The binder covers a patch of secondary thiamine-phosphate synthase enzyme made up of short stretches of strand and helix and the loops around them. It is a 93-residue minibinder that meets this surface with its second, third and fourth helices. A structure prediction model produced all the structures and binding outcomes described here, and none was measured.

Target sequence: MITNSQNIYQQAIRLGTSGKTLQNITSAVQNAVQKSGIQTGMCTLFLRHSSASLIIQENADPDVLKDLERFFAKLVPENGRDYIHADEGPDDMPAHIRTVLTSTSENIPIAQGRLVLGTWQGIYVWEHRDRGRTREVVVHIAGN

Starting binder sequence: QSFLEKFQSLIPELQQAKKTNDYELLYVVAHKMNDLKDAIEAVIRAIENGDEDFAAGFDDGISLETAKKLQKILTALVRIIKKILRKYDKDDQ

Predicted complex (target, then binder):
């Protein structure tokens, strides 16, 4: 009988966001990798929302994140739009559009019990609504 | 080891890397500083928002004020190290 040659560890991370912010969750994901005991494998992150994003971005200069938010605010304005979906406030449909233009999942290899992120890479939850929400990221880790 | 002790242990490594122009050691120091910065950001988040998932695995007793000061110092140092290292990584960036 062949048994599963990989171990699987899964947990949820729940965070309270602030409006229009990118929040660094790298340490929380790395802690999940440590709890898993997995030395070599894959970490899949899945953001269980349609109005926020999950991205990997530079962690060295905070101005990169500020410029990203400024860019997207211009790209997807909240005023002067004729959206069919309008009943949930002026920031709702723009948040959905931002999510379509970005990502809600990430795959990061694990080596030597650590995420193989480059020196300048962090993992961020990007809140697209004007006010903070509770957001949930599923961390799925498989390997040996 | 506390956040401050971990930070203090990195200073000799940074000084050694600068003294010997050891750019591989600078990468190692930058990585360690970013790991420490990420951990401190988790502590700040736990204190300000009560988010226990981000606080998992820390019990440092660091004040919010001190954590924020250390975060700023680490951010500045990582930015400087990155500028130095760019000179030696230009063909693949």
């Amino acid at each position: 009988m062949i048994t599963n040659s990989q171990n699987i560890y899964q947990q949820a991370i729940r965070l309270g966001t602030s409006g229009k912010t990118l929040q660094n969750i790298t340490s929380a994901v790395q802690n999940a990798v440590q709890k898993s005991g997995i030395q070599t494998g894959m970490c899949t992150l899945f953001l269980r929302h349609s109005s926020a994003s999950l991205i990997i971005q530079e962690n060295a200069d905070p101005d990169v994140l500020k410029d990203l938010e400024r860019f997207f605010a211009k790209l997807v304005p909240e005023n002067g739009r004729d959206y069919i979906h309008a009943d949930e406030g002026p920031d709702d449909m723009p948040a959905h559009i931002r999510t379509v233009l970005t990502s809600t999942s990430e795959n990061i290899p694990i080596a030597q019990g650590r995420l193989v992120l480059g020196t300048w890479q962090g993992i961020y939850v990007w809140e697209h609504r004007d006010r903070g929400r509770t957001r949930e990221v599923v961390v799925h880790i498989a390997g040996n | 080891q506390s956040f401050l002790e971990k930070f203090q242990s990195l200073i000799p490594e940074l000084q050694q890397a600068k003294k010997t122009n050891d750019y591989e050691l600078l990468y190692v120091v930058a990585h360690k500083m970013n790991d420490l910065k990420d951990a401190i950001e988790a502590v700040i988040r736990a204190i300000e928002n009560g988010d226990e998932d981000f606080a998992a695995g820390f019990d440092d007793g660091i004040s919010l004020e001190t954590a924020k000061k250390l975060q700023k110092i680490l951010t500045a140092l990582v930015r400087i190290i990155k500028k130095i290292l760019r000179k030696y990584d230009k063909d693949d960036q």

Each candidate adds mutations to the current lead, the best binder so far, and is compared with it.

## Candidate 1

What do N34→M in helix 2 and its neighbour along that helix, N49→Y, do to the starting design?

The pair is predicted to be helpful and becomes the current lead. Binder N34 hydrogen-bonded to target N59 and the T119 backbone, whereas methionine packs against target N59, A60 and W120, suggesting that this spot suits a nonpolar side chain. The new tyrosine only brushes target S18.

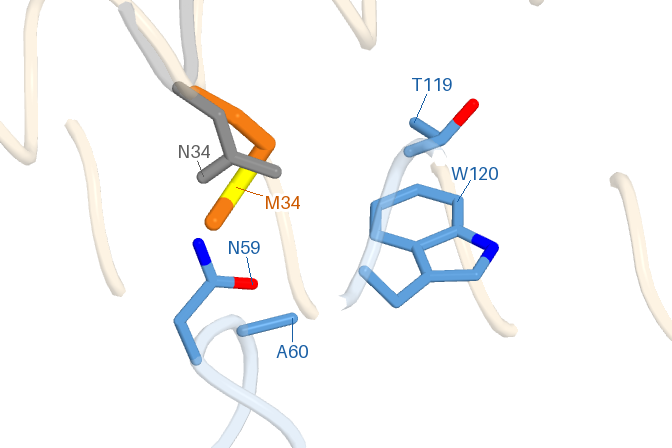
N34→M beside target N59, A60, T119 and W120, with the old side chain gray, the new one orange and target residues blue. Throughout, dashed lines are the polar contacts of just the one model drawn; the text counts only contacts that most of the models share.

## Candidate 2

How does the binder fare with A42→L in helix 2 and G57→M in helix 3?

It is expected to bind more strongly, so both mutations stay. Alanine hardly reached target S27, and glycine made no lasting contact. Leucine now rests on target S27 and A28, and methionine on A28 and N31. Covering this target helix probably outweighs a few contacts lost elsewhere, though neither mutation is tested alone.

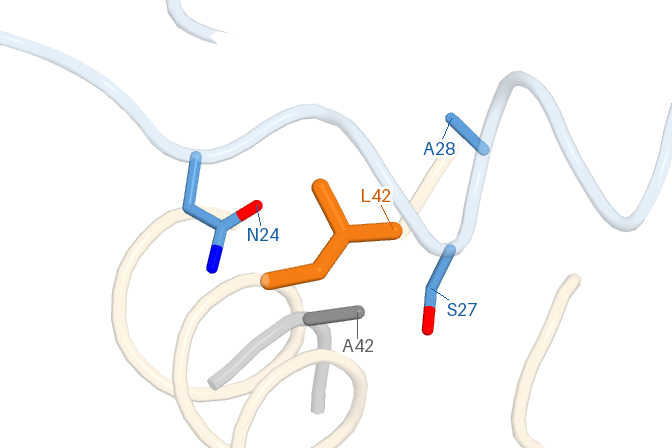
A42→L with target N24, S27 and A28.

## Candidate 3

What follows from E41→D, which shortens an acid in helix 2?

The mutation is predicted to be harmless but no help, and the lead stands. Aspartate keeps glutamate's hydrogen bond to target N24 and also packs against it, so either length seems to serve.

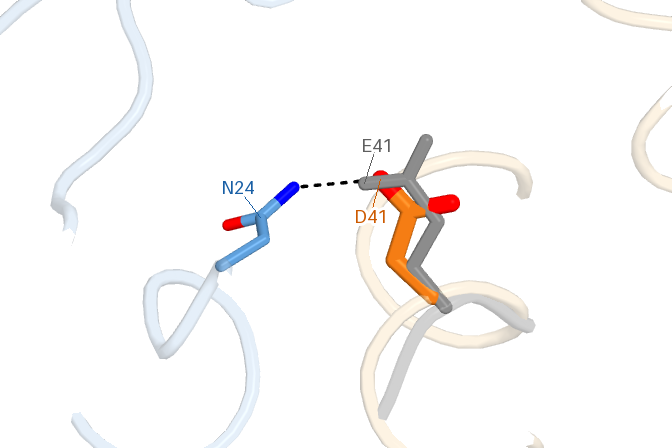
E41→D with target N24.

## Candidate 4

What happens with A30→D in helix 2 and R79→E in helix 4?

The result is a large predicted loss, and both are dropped. The model cannot place this binder reliably. Binder R79 formed salt bridges with target D61 and D63, which glutamate would likely repel. A30 lay at the edge of target T119 and W120, where a charge may also be unwelcome.

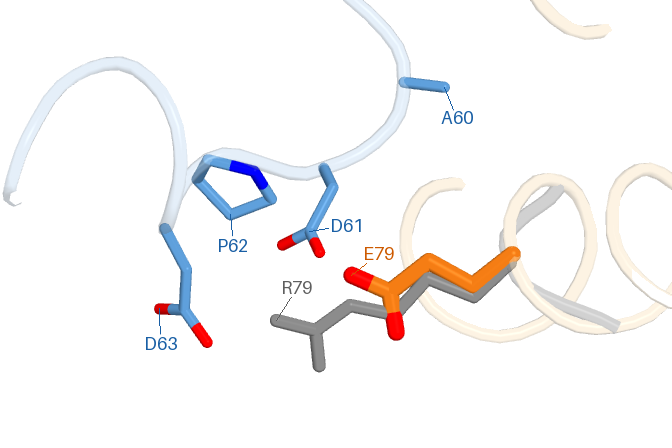
R79→E, overlaid on the lead's pose, with target A60, D61, P62 and D63.

## Candidate 5

How does R45→H in helix 2 affect the binder?

It is expected to enhance affinity and joins the lead. Arginine packed on and hydrogen-bonded to target Q23. Histidine does both, and also lies against target G16 and bonds to its backbone. A compact ring that can donate or accept hydrogen bonds appears to fit well between these strands.

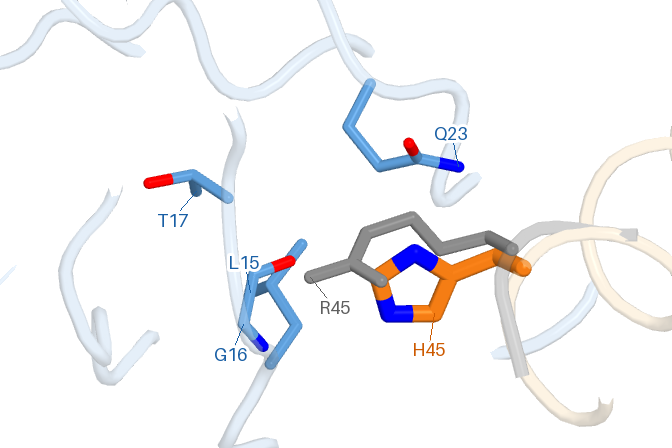
R45→H with target L15, G16, T17 and Q23.

## Candidate 6

What comes of removing a charge from helix 2 with D38→N?

Predicted binding is essentially unchanged, and the lead keeps aspartate. Both residues hydrogen-bond to target N24 and N59 and pack on T26, and the mutant adds a backbone hydrogen bond with target S27. Polar shape seems to matter here more than charge.

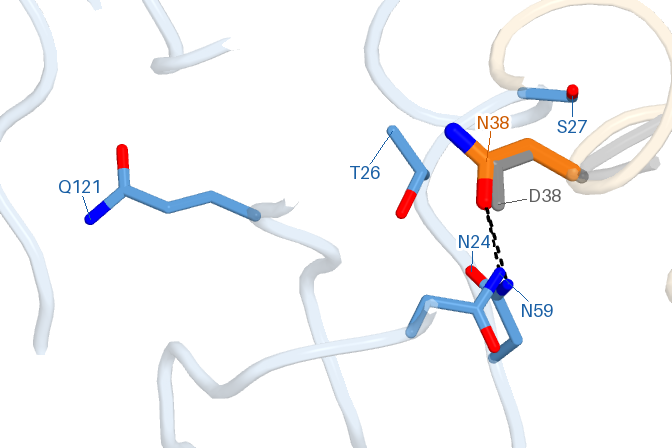
D38→N with target N24, T26, S27, N59 and Q121.

## Candidate 7

With histidine now at binder position 45, what does E41→D do?

Again it is predicted to be neutral and is set aside. The hydrogen bond to target N24 survives, and the extra packing there brings no evident benefit.

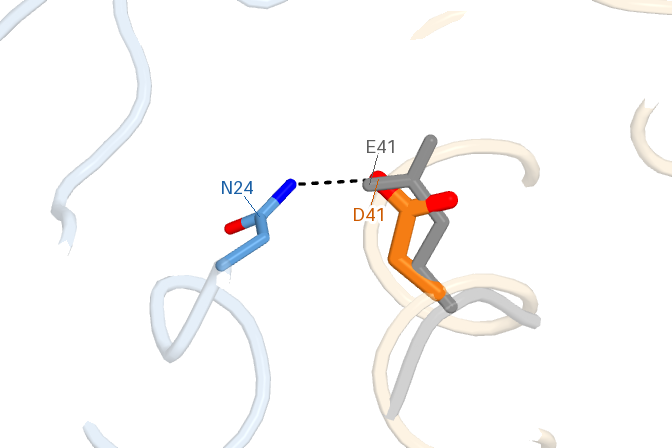
E41→D beside target N24.

## Candidate 8

What is the effect of M34→N, which restores the original helix 2 residue?

This candidate is expected to be a weaker binder, so methionine stays. Asparagine regains its hydrogen bonds to target N59 and the T119 backbone but gives up the packing on N59, A60 and W120. This single mutation isolates methionine's contribution, and suggests that nonpolar contact is worth more here than bonds that water could also supply.

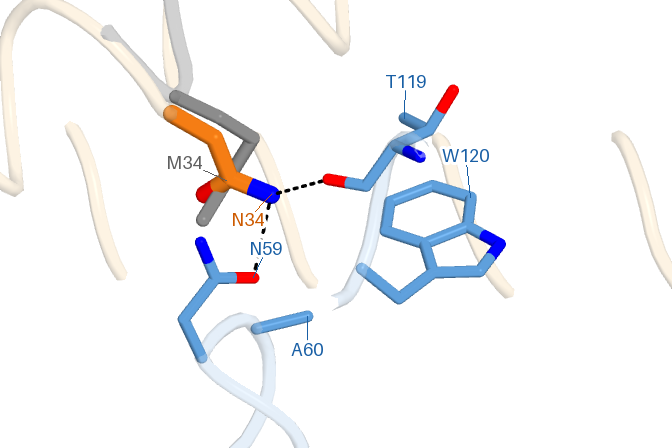
M34→N with target N59, A60, T119 and W120.

## Candidate 9

How do R79→S and I81→K, both in helix 4, turn out?

They are predicted to be very harmful and are discarded. No dependable bound arrangement emerges. Serine cannot replace arginine's salt bridges to target D61 and D63 or its packing on P62. Binder I81 only grazed target W120, but lysine there might disturb the binder's own packing, so the blame cannot be divided.

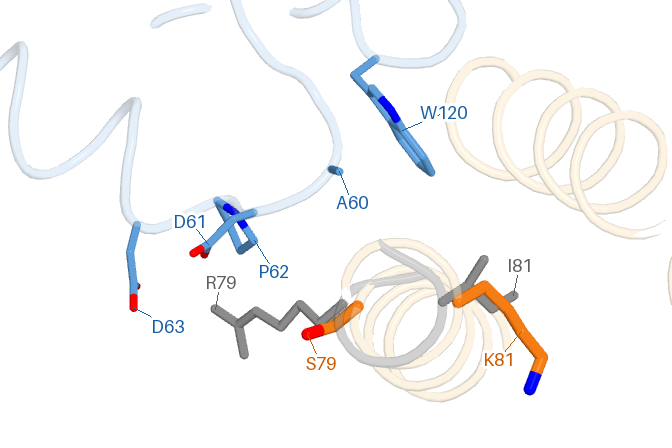
R79→S and I81→K with target A60, D61, P62, D63 and W120.

## Candidate 10

What if D38→N is paired with T75→I in helix 4?

Expected affinity stays about level, and neither is kept. Asparagine preserves the bonds to target N24 and N59. Isoleucine sits on target P62 as threonine did, so the hydroxyl seems dispensable.

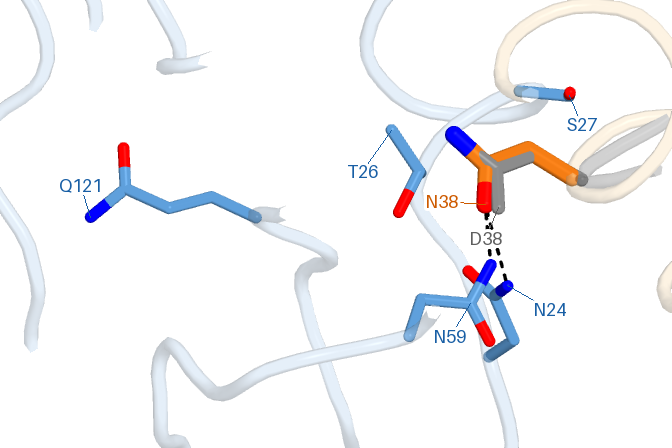
D38→N near target N24, T26, S27, N59 and Q121.

## Candidate 11

What results from combining E41→D, D51→N in the loop after helix 2, and D91→A in helix 4?

The combination gives a predicted gain, and all three enter the lead. Binder D51 scarcely met target R14, while asparagine hydrogen-bonds to its backbone, and nearby binder H45 and F54 gain packing on target L15 and A28, respectively. D41 still bonds to target N24, and position 91 has no lasting target contact. Since E41→D alone was neutral, N51 is a plausible source of the gain, but it is not isolated.

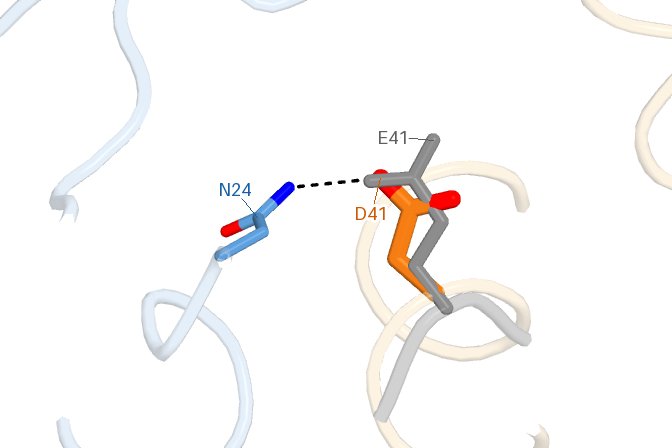
E41→D next to target N24.

## Candidate 12

Where does K37→F in helix 2 leave the binder?

It is expected to reduce affinity sharply, so lysine remains. The binder's position on the target becomes uncertain. Lysine hydrogen-bonded to the backbone of target N59, and a phenyl ring has no donor to offer and may crowd that loop.

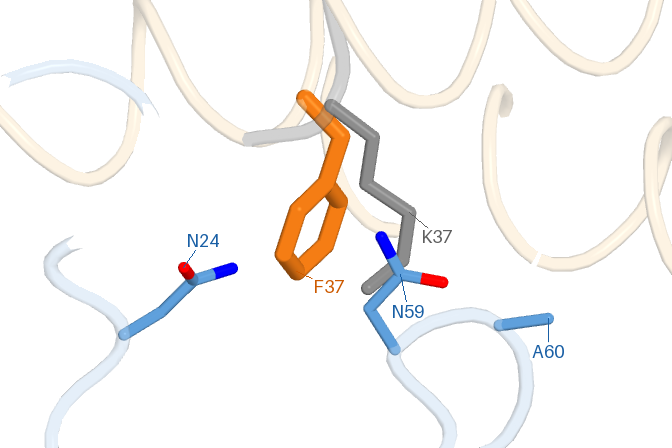
K37→F, overlaid on the lead's pose, with target N24, N59 and A60.

## Candidate 13

What do F54→Y in helix 3 and V78→I in helix 4 bring?

They bring a predicted loss and are not retained. Phenylalanine packed against target I13, L15 and A28, and tyrosine trades that for a hydrogen bond to the target's R14 backbone. Binder H31 and M34 also lose their packing on target T119. Isoleucine touches target A60 just as valine did, which makes the tyrosine the likelier cause.

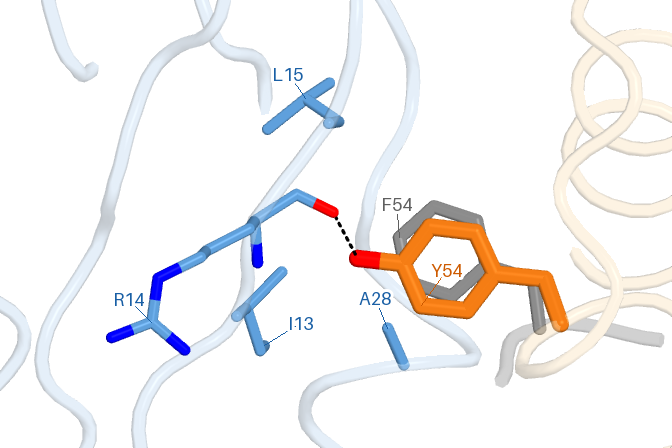
F54→Y with target I13, R14, L15 and A28.

## Candidate 14

How does D38→N behave on its own in the current lead?

It is predicted to make no real difference and is left out. Both versions make the same contacts with target N24, T26, S27 and N59.

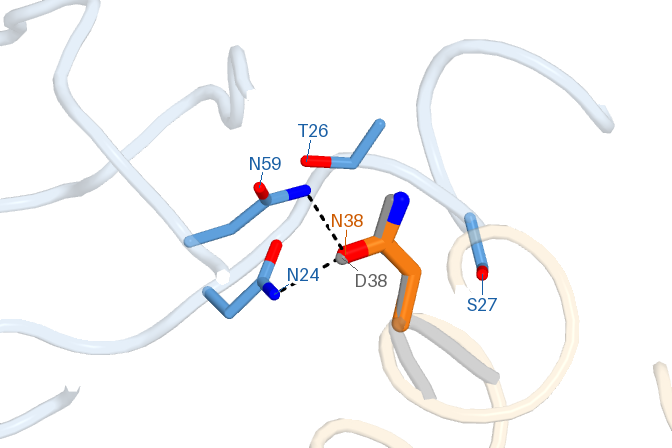
D38→N with target N24, T26, S27 and N59.

## Candidate 15

What about H31→G together with D38→N, both in helix 2?

The pair is predicted to be harmless, with no gain to displace the lead. Asparagine again matches aspartate's contacts. Glycine gives up most of histidine's contact with target T119, and binder M34 stops packing there too, so that contact appears to count for little.

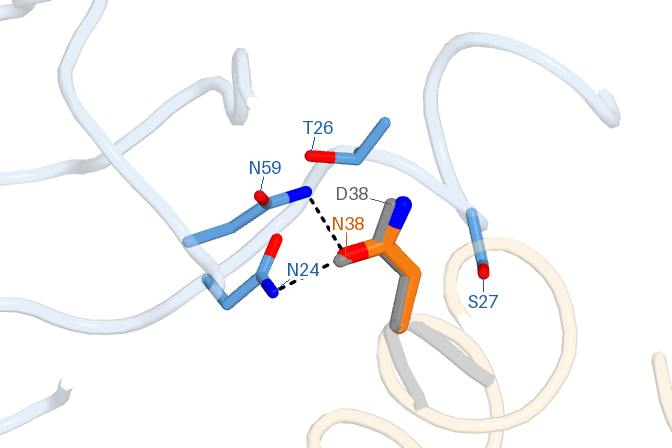
D38→N among target N24, T26, S27 and N59.

## Candidate 16

How does helix 2 respond to D35→W and K37→E?

A far weaker binder is expected, and the lead is unchanged. The model finds no convincing complex. Tryptophan removes the salt bridge to target R114, and glutamate cannot donate lysine's hydrogen bond to the target's N59 backbone. Given candidate 12, losing lysine could be enough, so the cost of losing D35 is unclear.

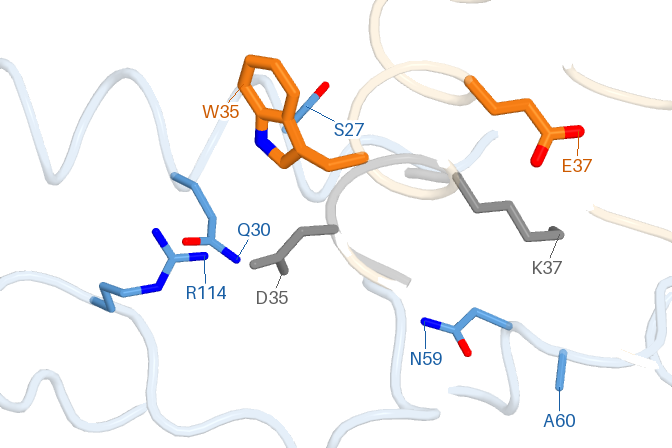
D35→W and K37→E with target S27, Q30, N59, A60 and R114.

## Candidate 17

What is the outcome of H45→N in helix 2 with R79→D in helix 4?

Predicted affinity falls steeply, and neither carries forward. Without a trustworthy bound structure, only the old contacts offer clues. Histidine engaged target L15, G16 and Q23, while arginine paired with target D61 and D63, which aspartate would probably repel. Every candidate lacking R79 fares this badly, although each carries a second mutation.

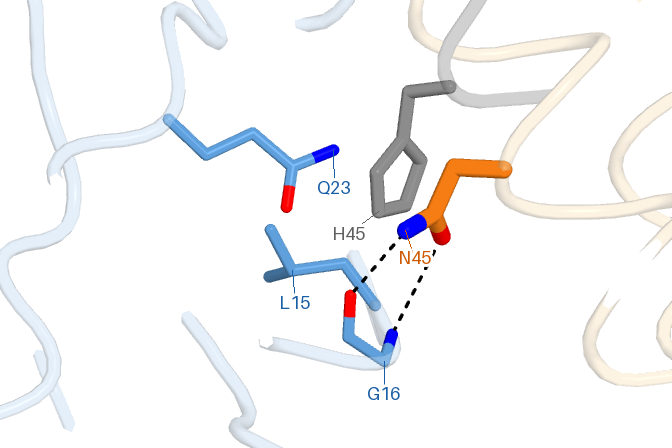
H45→N with target L15, G16 and Q23.

## Candidate 18

What happens when D41→G in helix 2 accompanies F54→L in helix 3?

Together they are predicted to be harmful, so the lead holds. Glycine loses the hydrogen bond and packing with target N24 and may loosen the helix. Leucine only skims target I13, L15 and A28, where phenylalanine packed. Either change could account for the loss.

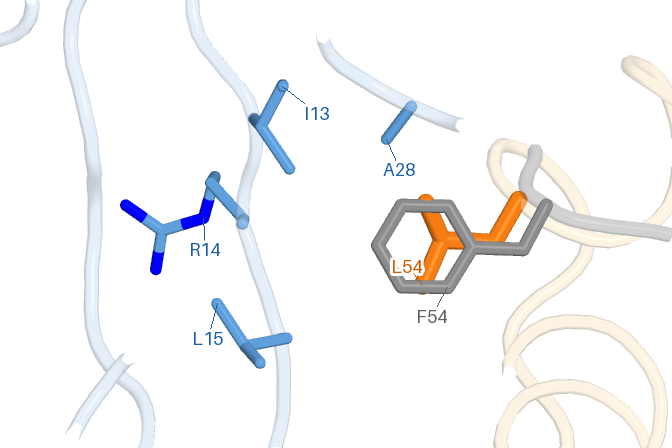
F54→L with target I13, R14, L15 and A28.

## Candidate 19

What does I11→L in helix 1 do?

No change in affinity is expected, and isoleucine stays. Neither of these similar side chains makes lasting contact with the target.

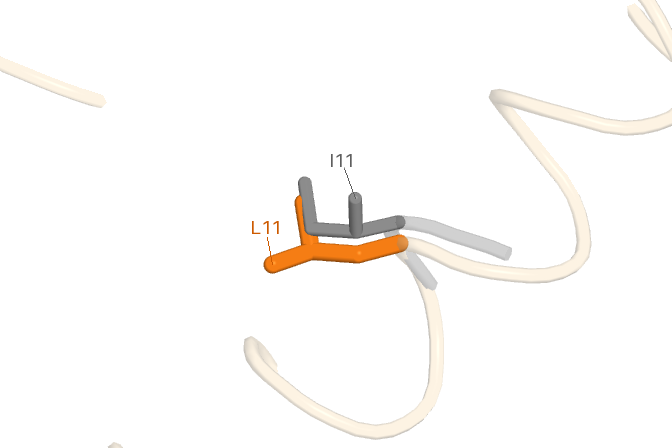
I11→L, with no target residue close enough to be drawn.

## What the target favors

The best design is candidate 11, which carries N34→M, E41→D, A42→L, R45→H, N49→Y, D51→N, G57→M and D91→A. It is predicted to bind far more strongly than the starting design, and its interface is modelled with confidence.

Its sequence: QSFLEKFQSLIPELQQAKKTNDYELLYVVAHKMMDLKDAIDLVIHAIEYGNEDFAAMFDDGISLETAKKLQKILTALVRIIKKILRKYDKADQ

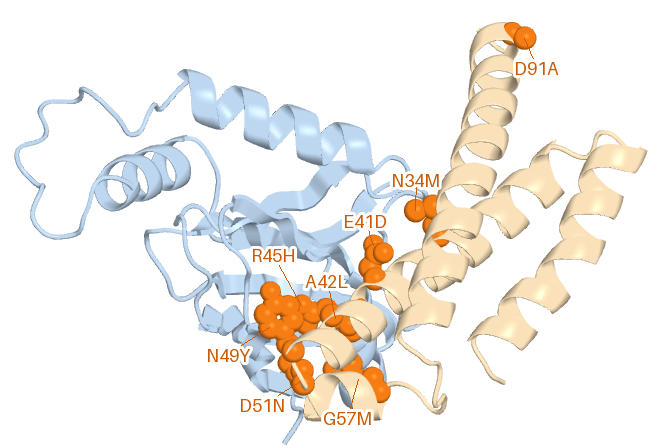
The final complex, with the target pale blue, the binder pale orange and side chains that differ from the start as orange spheres.

The predictions favor nonpolar packing in two areas. Binder M34 covers target N59, A60 and W120, with A30, K82 and L85 also against that tryptophan. Binder F54 sits on target I13, L15 and A28, while L42 and M57 cover the helix at target S27, A28 and N31.

Along the target's strands and the adjoining loop, they favor hydrogen bonding: binder H45 to G16 and Q23, N51 to the R14 backbone, and Y49, which by now bonds to T17 and S18. Binder position 38 accepts aspartate or asparagine, and position 41 either acid.

The favored designs also keep binder R79 opposite target D61 and D63, K37 donating to the target's N59 backbone, and the salt bridges from binder D35 to target R114 and binder K82 to target E58. The predictions argue against an aromatic residue at binder position 37 and asparagine at 34. On evidence from paired mutations, they also disfavor an acid at 37, an acid or serine at 79, and tyrosine or leucine at 54.